The binder covers a surface on an archaeal thioesterase made of a β-strand, a neighbouring helix and the loops around them. Every structure here is computed and every binding outcome inferred from those structures; nothing has been measured.

Target: MPEHKSTVELQLRYGDMDTLGHVNNAVYLTYFELGRIDLLKKHDLLNNLDEINFVIARAEIDYRKAITLFSNPVLETYIGKTGNTSVSFEHVIYEKGSGDIYCEGRTVAVFLRNGKKENVPDAIRAISNGHAGAML

Starting minibinder: SDYYEVTVIHRYYPEDLKEGDDPPDEVLVAHRRYDDATPPVLLPPDENGRLAFEFTARVKRPRR

The binder's first strand pairs with the target's strand through backbone hydrogen bonds to Ala59, Ile61 and Tyr63. Each mutant edits the baseline, the best binder so far.

## Positions 11 and 34

Is R11Y with Y34S neutral for binding? Prediction: no, it's detrimental.

Binder strand residue Arg11 forms a salt bridge with target Asp62, and loop residue Tyr34 hydrogen-bonds to target Ala26's backbone. The mutant has no reliable pose, and either the lost charge or the lost reach could be responsible.

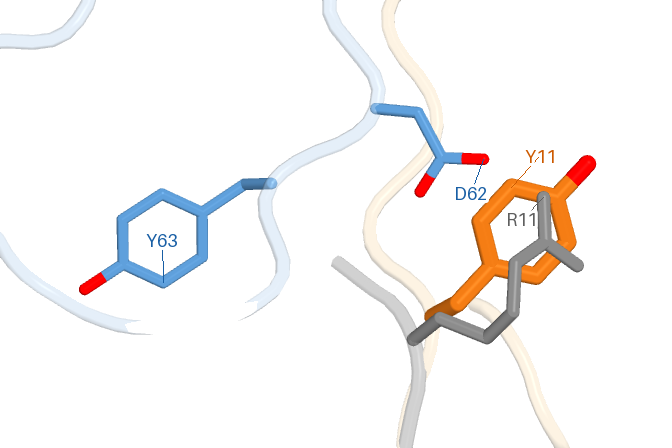
R11Y overlaid on the baseline pose near target Asp62 and Tyr63, with the old side chain gray, the new one orange and target residues blue. These views use one predicted model apiece and draw its polar contacts as dashes; some don't hold up in repeat predictions, and the text doesn't count them.

## Position 26

Would E26S mature affinity? Prediction: yes, it improves affinity.

In the binder's helix, Glu26 grazes target Leu20 and Tyr63, while serine grazes only Leu20. These faint contacts don't explain the gain. E26S joins the baseline.

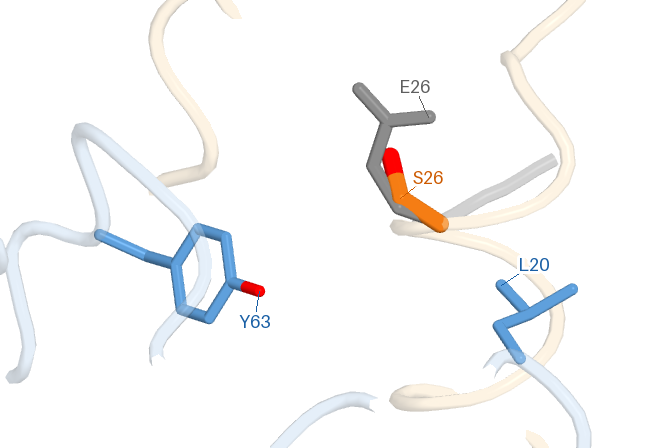
E26S beside target Leu20 and Tyr63.

## Position 16

Is the D16G mutant a stronger or weaker binder than the baseline? Prediction: much weaker.

Binder Asp16 has no lasting target contact, yet the mutant finds no dependable pose. Glycine may make this loop too flexible.

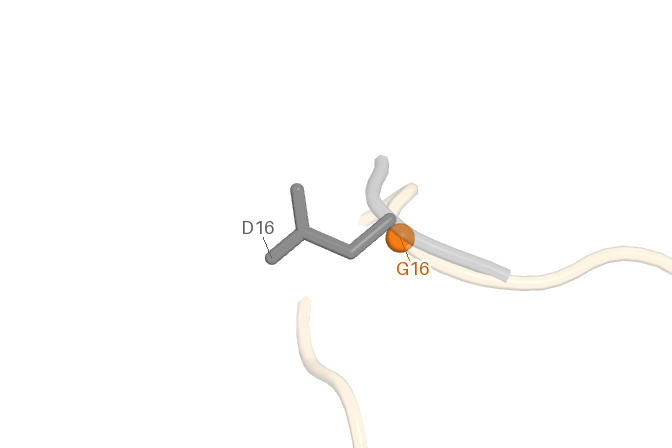
D16G overlaid on the baseline pose, with no target residue nearby.

## Position 34

Does Y34D leave binding unchanged? Prediction: no, it's detrimental.

In this baseline, binder Tyr34 hydrogen-bonds to target Asn25 and rests against Ala26. Aspartate, short and charged, keeps neither contact, and the binder docks differently.

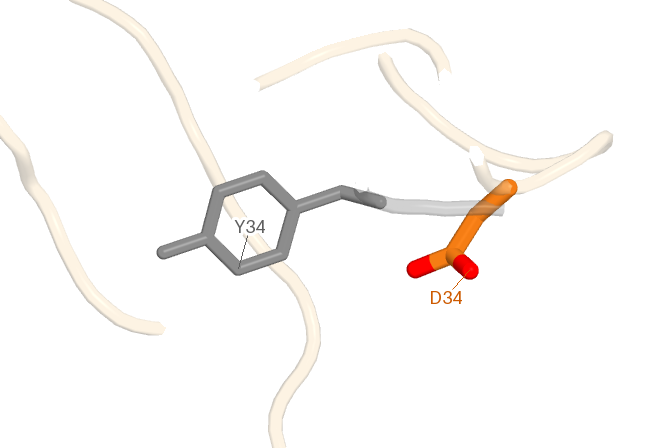
Y34D with the old binder overlaid on the new pose and no target residue nearby.

## Positions 51 and 61

Would L51P with R61W count as affinity-maturing? Prediction: yes, affinity rises.

Binder loop position 51 makes no stable target contact either way. Binder Arg61 contacts target Val55 and Ile56's backbone, whereas tryptophan lies against Leu29, Thr30 and Glu33 on the target's helix. The pose shifts, and binder Tyr4 moves toward target Val55. Burying the broad ring plausibly helps, though proline may contribute. Both edits are carried forward.

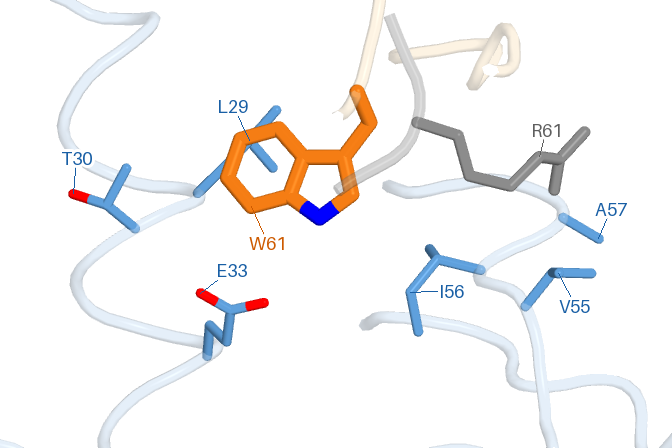
R61W among target Leu29, Thr30, Glu33, Val55 and Ile56.

## Position 35

Which better describes the D35E mutant, stronger or weaker? Prediction: far weaker.

Binder loop residue Asp35 has no persistent target contact, and glutamate keeps its charge, yet no convincing pose emerges. The contacts offer no explanation.

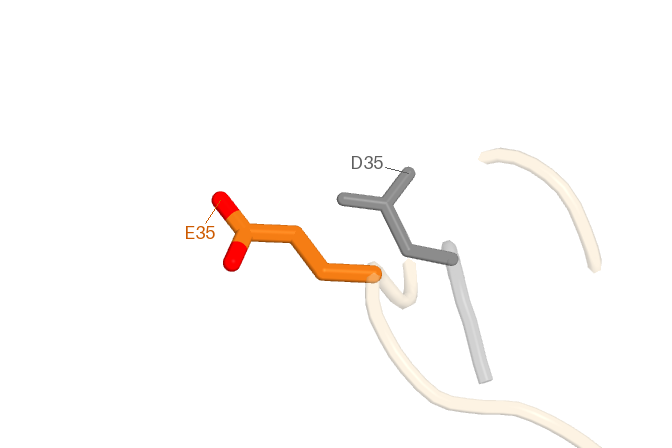
D35E overlaid on the baseline pose, with no target residue in range.

## Position 34

Is Y34T a neutral edit? Prediction: no, it's beneficial.

Threonine gives up tyrosine's packing against target Asn25 but keeps the hydrogen bond. Binder Thr7 gains backbone pairing with target Ala57, binder Val8 reaches target Leu29, and binder Trp61 reaches target Ile56, while binder Tyr4 lets go of it. A compact side chain that still bonds may let the binder settle better. Y34T enters the baseline.

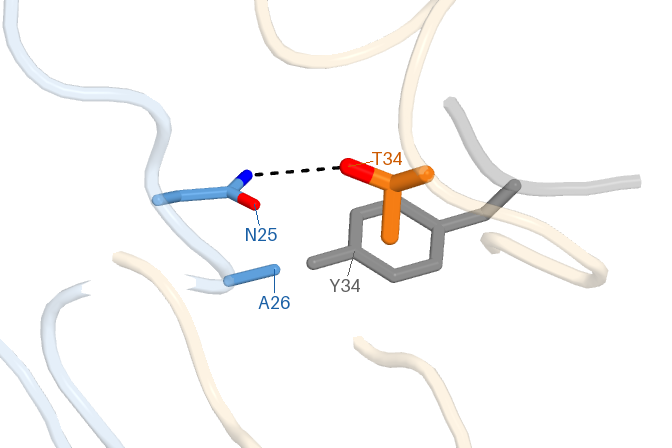
Y34T beside target Asn25 and Ala26.

## Position 30

Does A30L mature affinity? Prediction: no, it erodes affinity sharply.

Ala30, in the binder's helix, only brushes target Asn25. With leucine there is no trustworthy pose, perhaps because the larger side chain has no room.

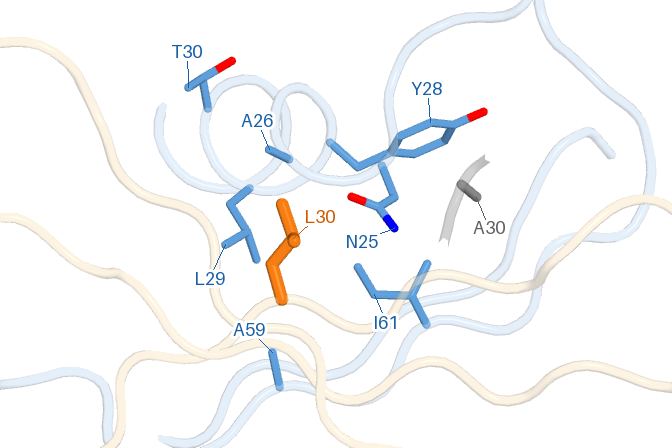
A30L overlaid on the baseline pose near target Asn25, Ala26, Tyr28 and Leu29.

## Position 64

Is the R64K mutant stronger or weaker? Prediction: neither; it binds about equally.

The binder's terminal Arg64 hydrogen-bonds to target Asn53 and the backbones of Leu49 and Ile52. Lysine loses these but keeps the packing against target Phe54 and a backbone bond to Arg36, so the lost bonds seem to add little. The baseline retains arginine.

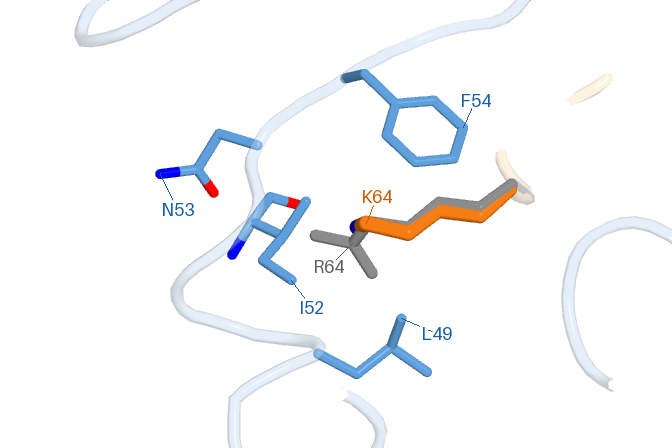
R64K near target Leu49, Ile52, Asn53 and Phe54.

## Positions 46 and 61

Is D46Y with W61K neutral for binding? Prediction: no, it's highly detrimental.

Binder loop residue Asp46 hardly meets target Arg64, whereas binder Trp61 covers target Leu29, Thr30, Glu33 and Ile56. The mutant lacks a credible pose. Losing the ring is the likelier cause, though this pair cannot isolate it.

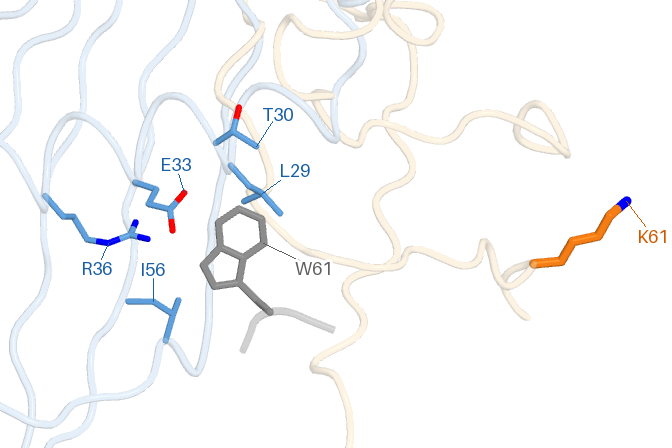
W61K overlaid on the baseline pose near target Leu29, Thr30, Glu33 and Ile56.

## Positions 13 and 63

Would Y13A with R63L be affinity-maturing? Prediction: no, affinity falls steeply.

Binder loop residue Tyr13 lies against target Asp62 and Arg64 and pairs with Tyr63's backbone; alanine merely skims Tyr63. At binder position 63, leucine trades arginine's salt bridge with target Glu33 for contact with Ile56. The pose shifts, and binder Val8 leaves target Ala59 and Ile61. Either edit could be responsible.

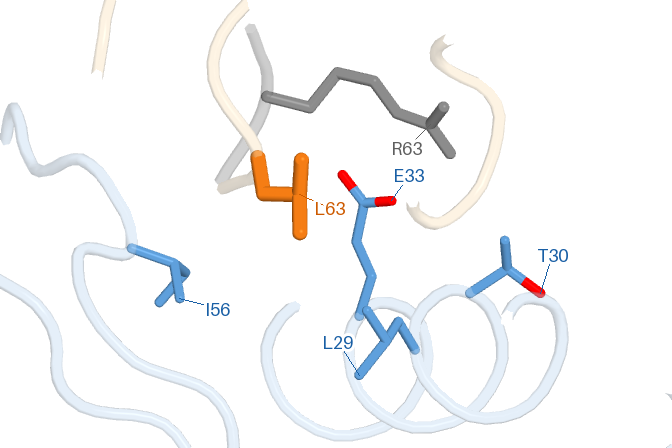
R63L near target Leu29, Thr30, Glu33 and Ile56.

## Position 34

Does T34I make a stronger binder or a weaker one? Prediction: a much weaker one.

Isoleucine branches like threonine but has no hydroxyl, and the side-chain hydrogen bond to target Asn25 disappears. Binder Val8 also loses target Leu29, and binder Trp61 loses target Glu33 and Ile56. That small polar contact appears to help seat the wider interface.

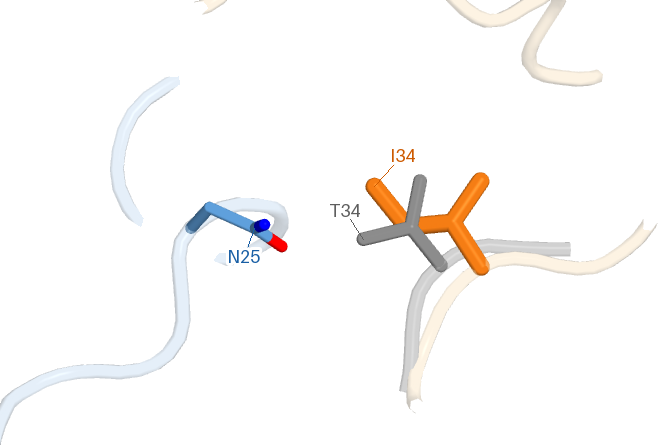
T34I beside target Asn25.

## Position 11

Is R11H neutral? Prediction: no, it's severely detrimental.

Binder Arg11 now forms salt bridges with target Glu60 and Asp62. Histidine is shorter and mostly uncharged, and the mutant has no reliable pose. This acidic patch seems to need a long, positive partner.

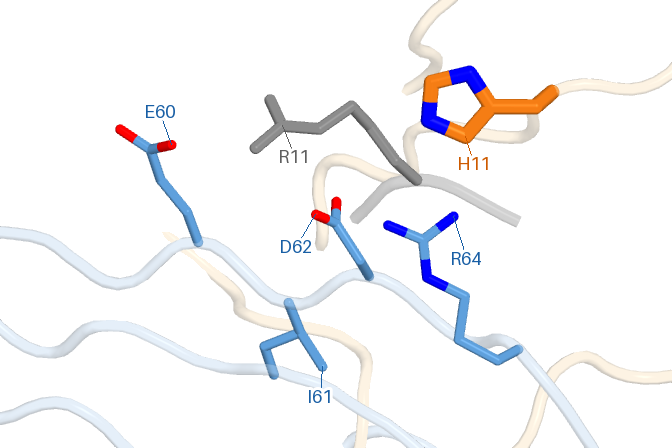
R11H overlaid on the baseline pose near target Glu60, Ile61, Asp62 and Arg64.

## Positions 25 and 34

Would D25N with T34G mature affinity? Prediction: no, it erodes affinity greatly.

Binder helix position 25 grazes target Leu20 before and after. Glycine drops the hydrogen bond to target Asn25, and binder Thr7 loses its pairing with target Ala57. This echoes T34I, although D25N may share the blame.

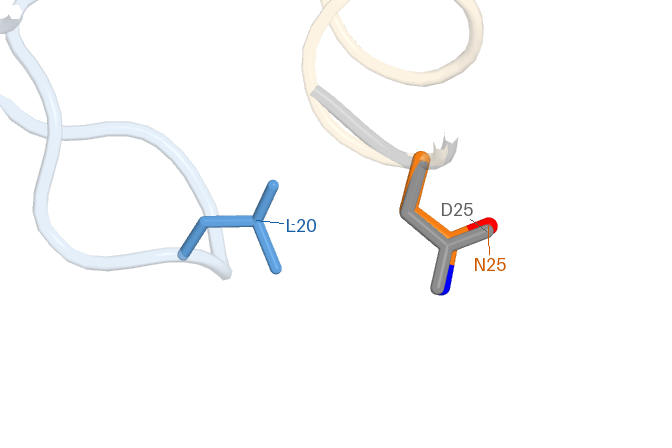
D25N beside target Leu20.

## Positions 25 and 59

Is the mutant with D25H and V59A stronger or weaker? Prediction: far weaker.

Binder Asp25 scarcely reaches target Leu20, while Val59, on the binder's third strand, presses against target Leu29. No dependable pose remains. Alanine may leave a hydrophobic gap, but histidine's effect cannot be separated.

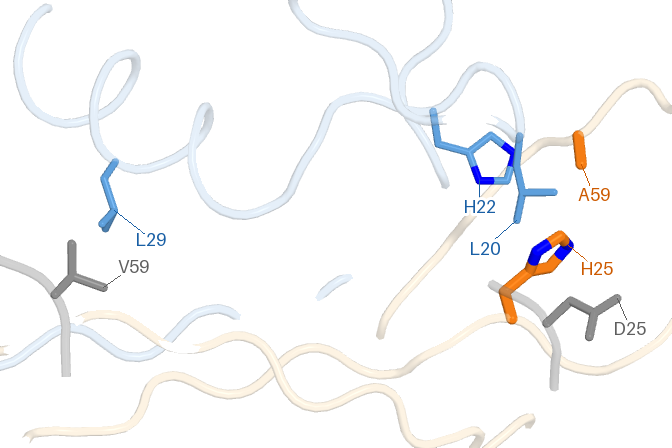
V59A and D25H overlaid on the baseline pose near target Leu20, His22 and Leu29.

## Position 61

Is W61N neutral as far as binding goes? Prediction: no, it's very detrimental.

Small, polar asparagine replaces the ring spanning target Leu29, Thr30, Glu33 and Ile56, and no convincing pose results. This single edit shows that the baseline depends on Trp61, probably for its broad nonpolar face.

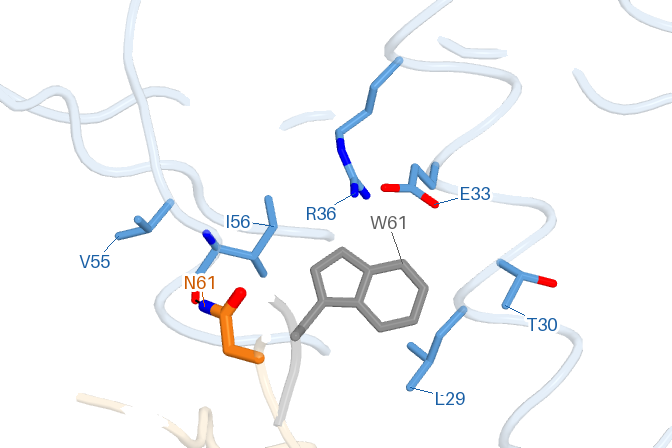
W61N overlaid on the baseline pose near target Leu29, Thr30, Glu33 and Ile56.

## Positions 5 and 12

Would E5I with Y12K be affinity-maturing? Prediction: no, affinity drops heavily.

On the binder's first strand, Glu5 only brushes target Ile56 and Ala57, while Tyr12 hydrogen-bonds to target Asn25 and lies against Tyr63. The mutant has no credible pose. Losing tyrosine is the more obvious explanation, but neither edit is tested alone.

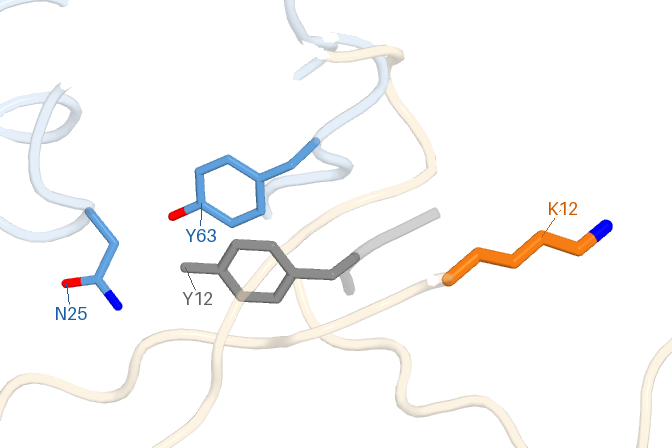
Y12K overlaid on the baseline pose near target Asn25 and Tyr63.

## What this target wants

The best design carries E26S, Y34T, L51P and R61W. It is predicted to bind far better than the starting design, with a confidently modelled interface.

Final minibinder: SDYYEVTVIHRYYPEDLKEGDDPPDSVLVAHRRTDDATPPVLLPPDENGRPAFEFTARVKWPRR

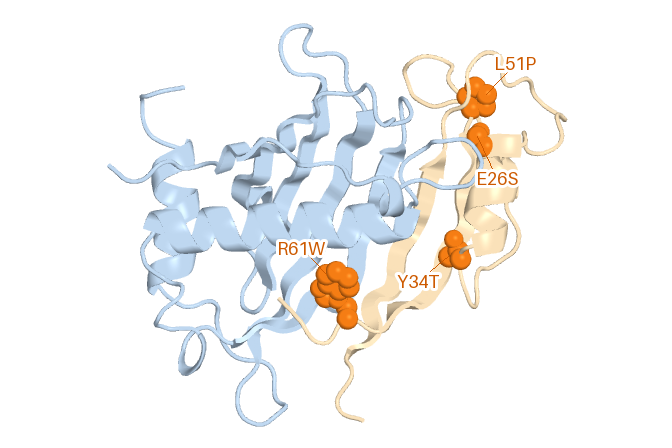
The final complex, with the target pale blue, the binder pale orange and side chains that differ from the start as orange spheres.

The predictions favor a binder strand whose residues 7 to 13 pair with the target's backbone from Ala57 to Tyr63, with arginine at binder position 11 facing target Glu60 and Asp62. They favor tryptophan at binder position 61, over target Leu29, Thr30, Glu33 and Ile56. At binder position 34 they favor a compact hydrogen-bonding partner for target Asn25, with threonine the best tried.

Serine is preferred to glutamate at binder position 26, and position 64 accepts arginine or lysine. Binder Tyr12, Tyr13, Val59 and Arg63 look worth keeping, though each is changed only alongside another edit.

The predictions disfavor histidine at binder position 11, leucine's bulk at 30, aspartate or isoleucine at 34, and a small polar residue at 61. They also argue against casual edits to binder Asp16 and Asp35, which matter even without steady contact with the target.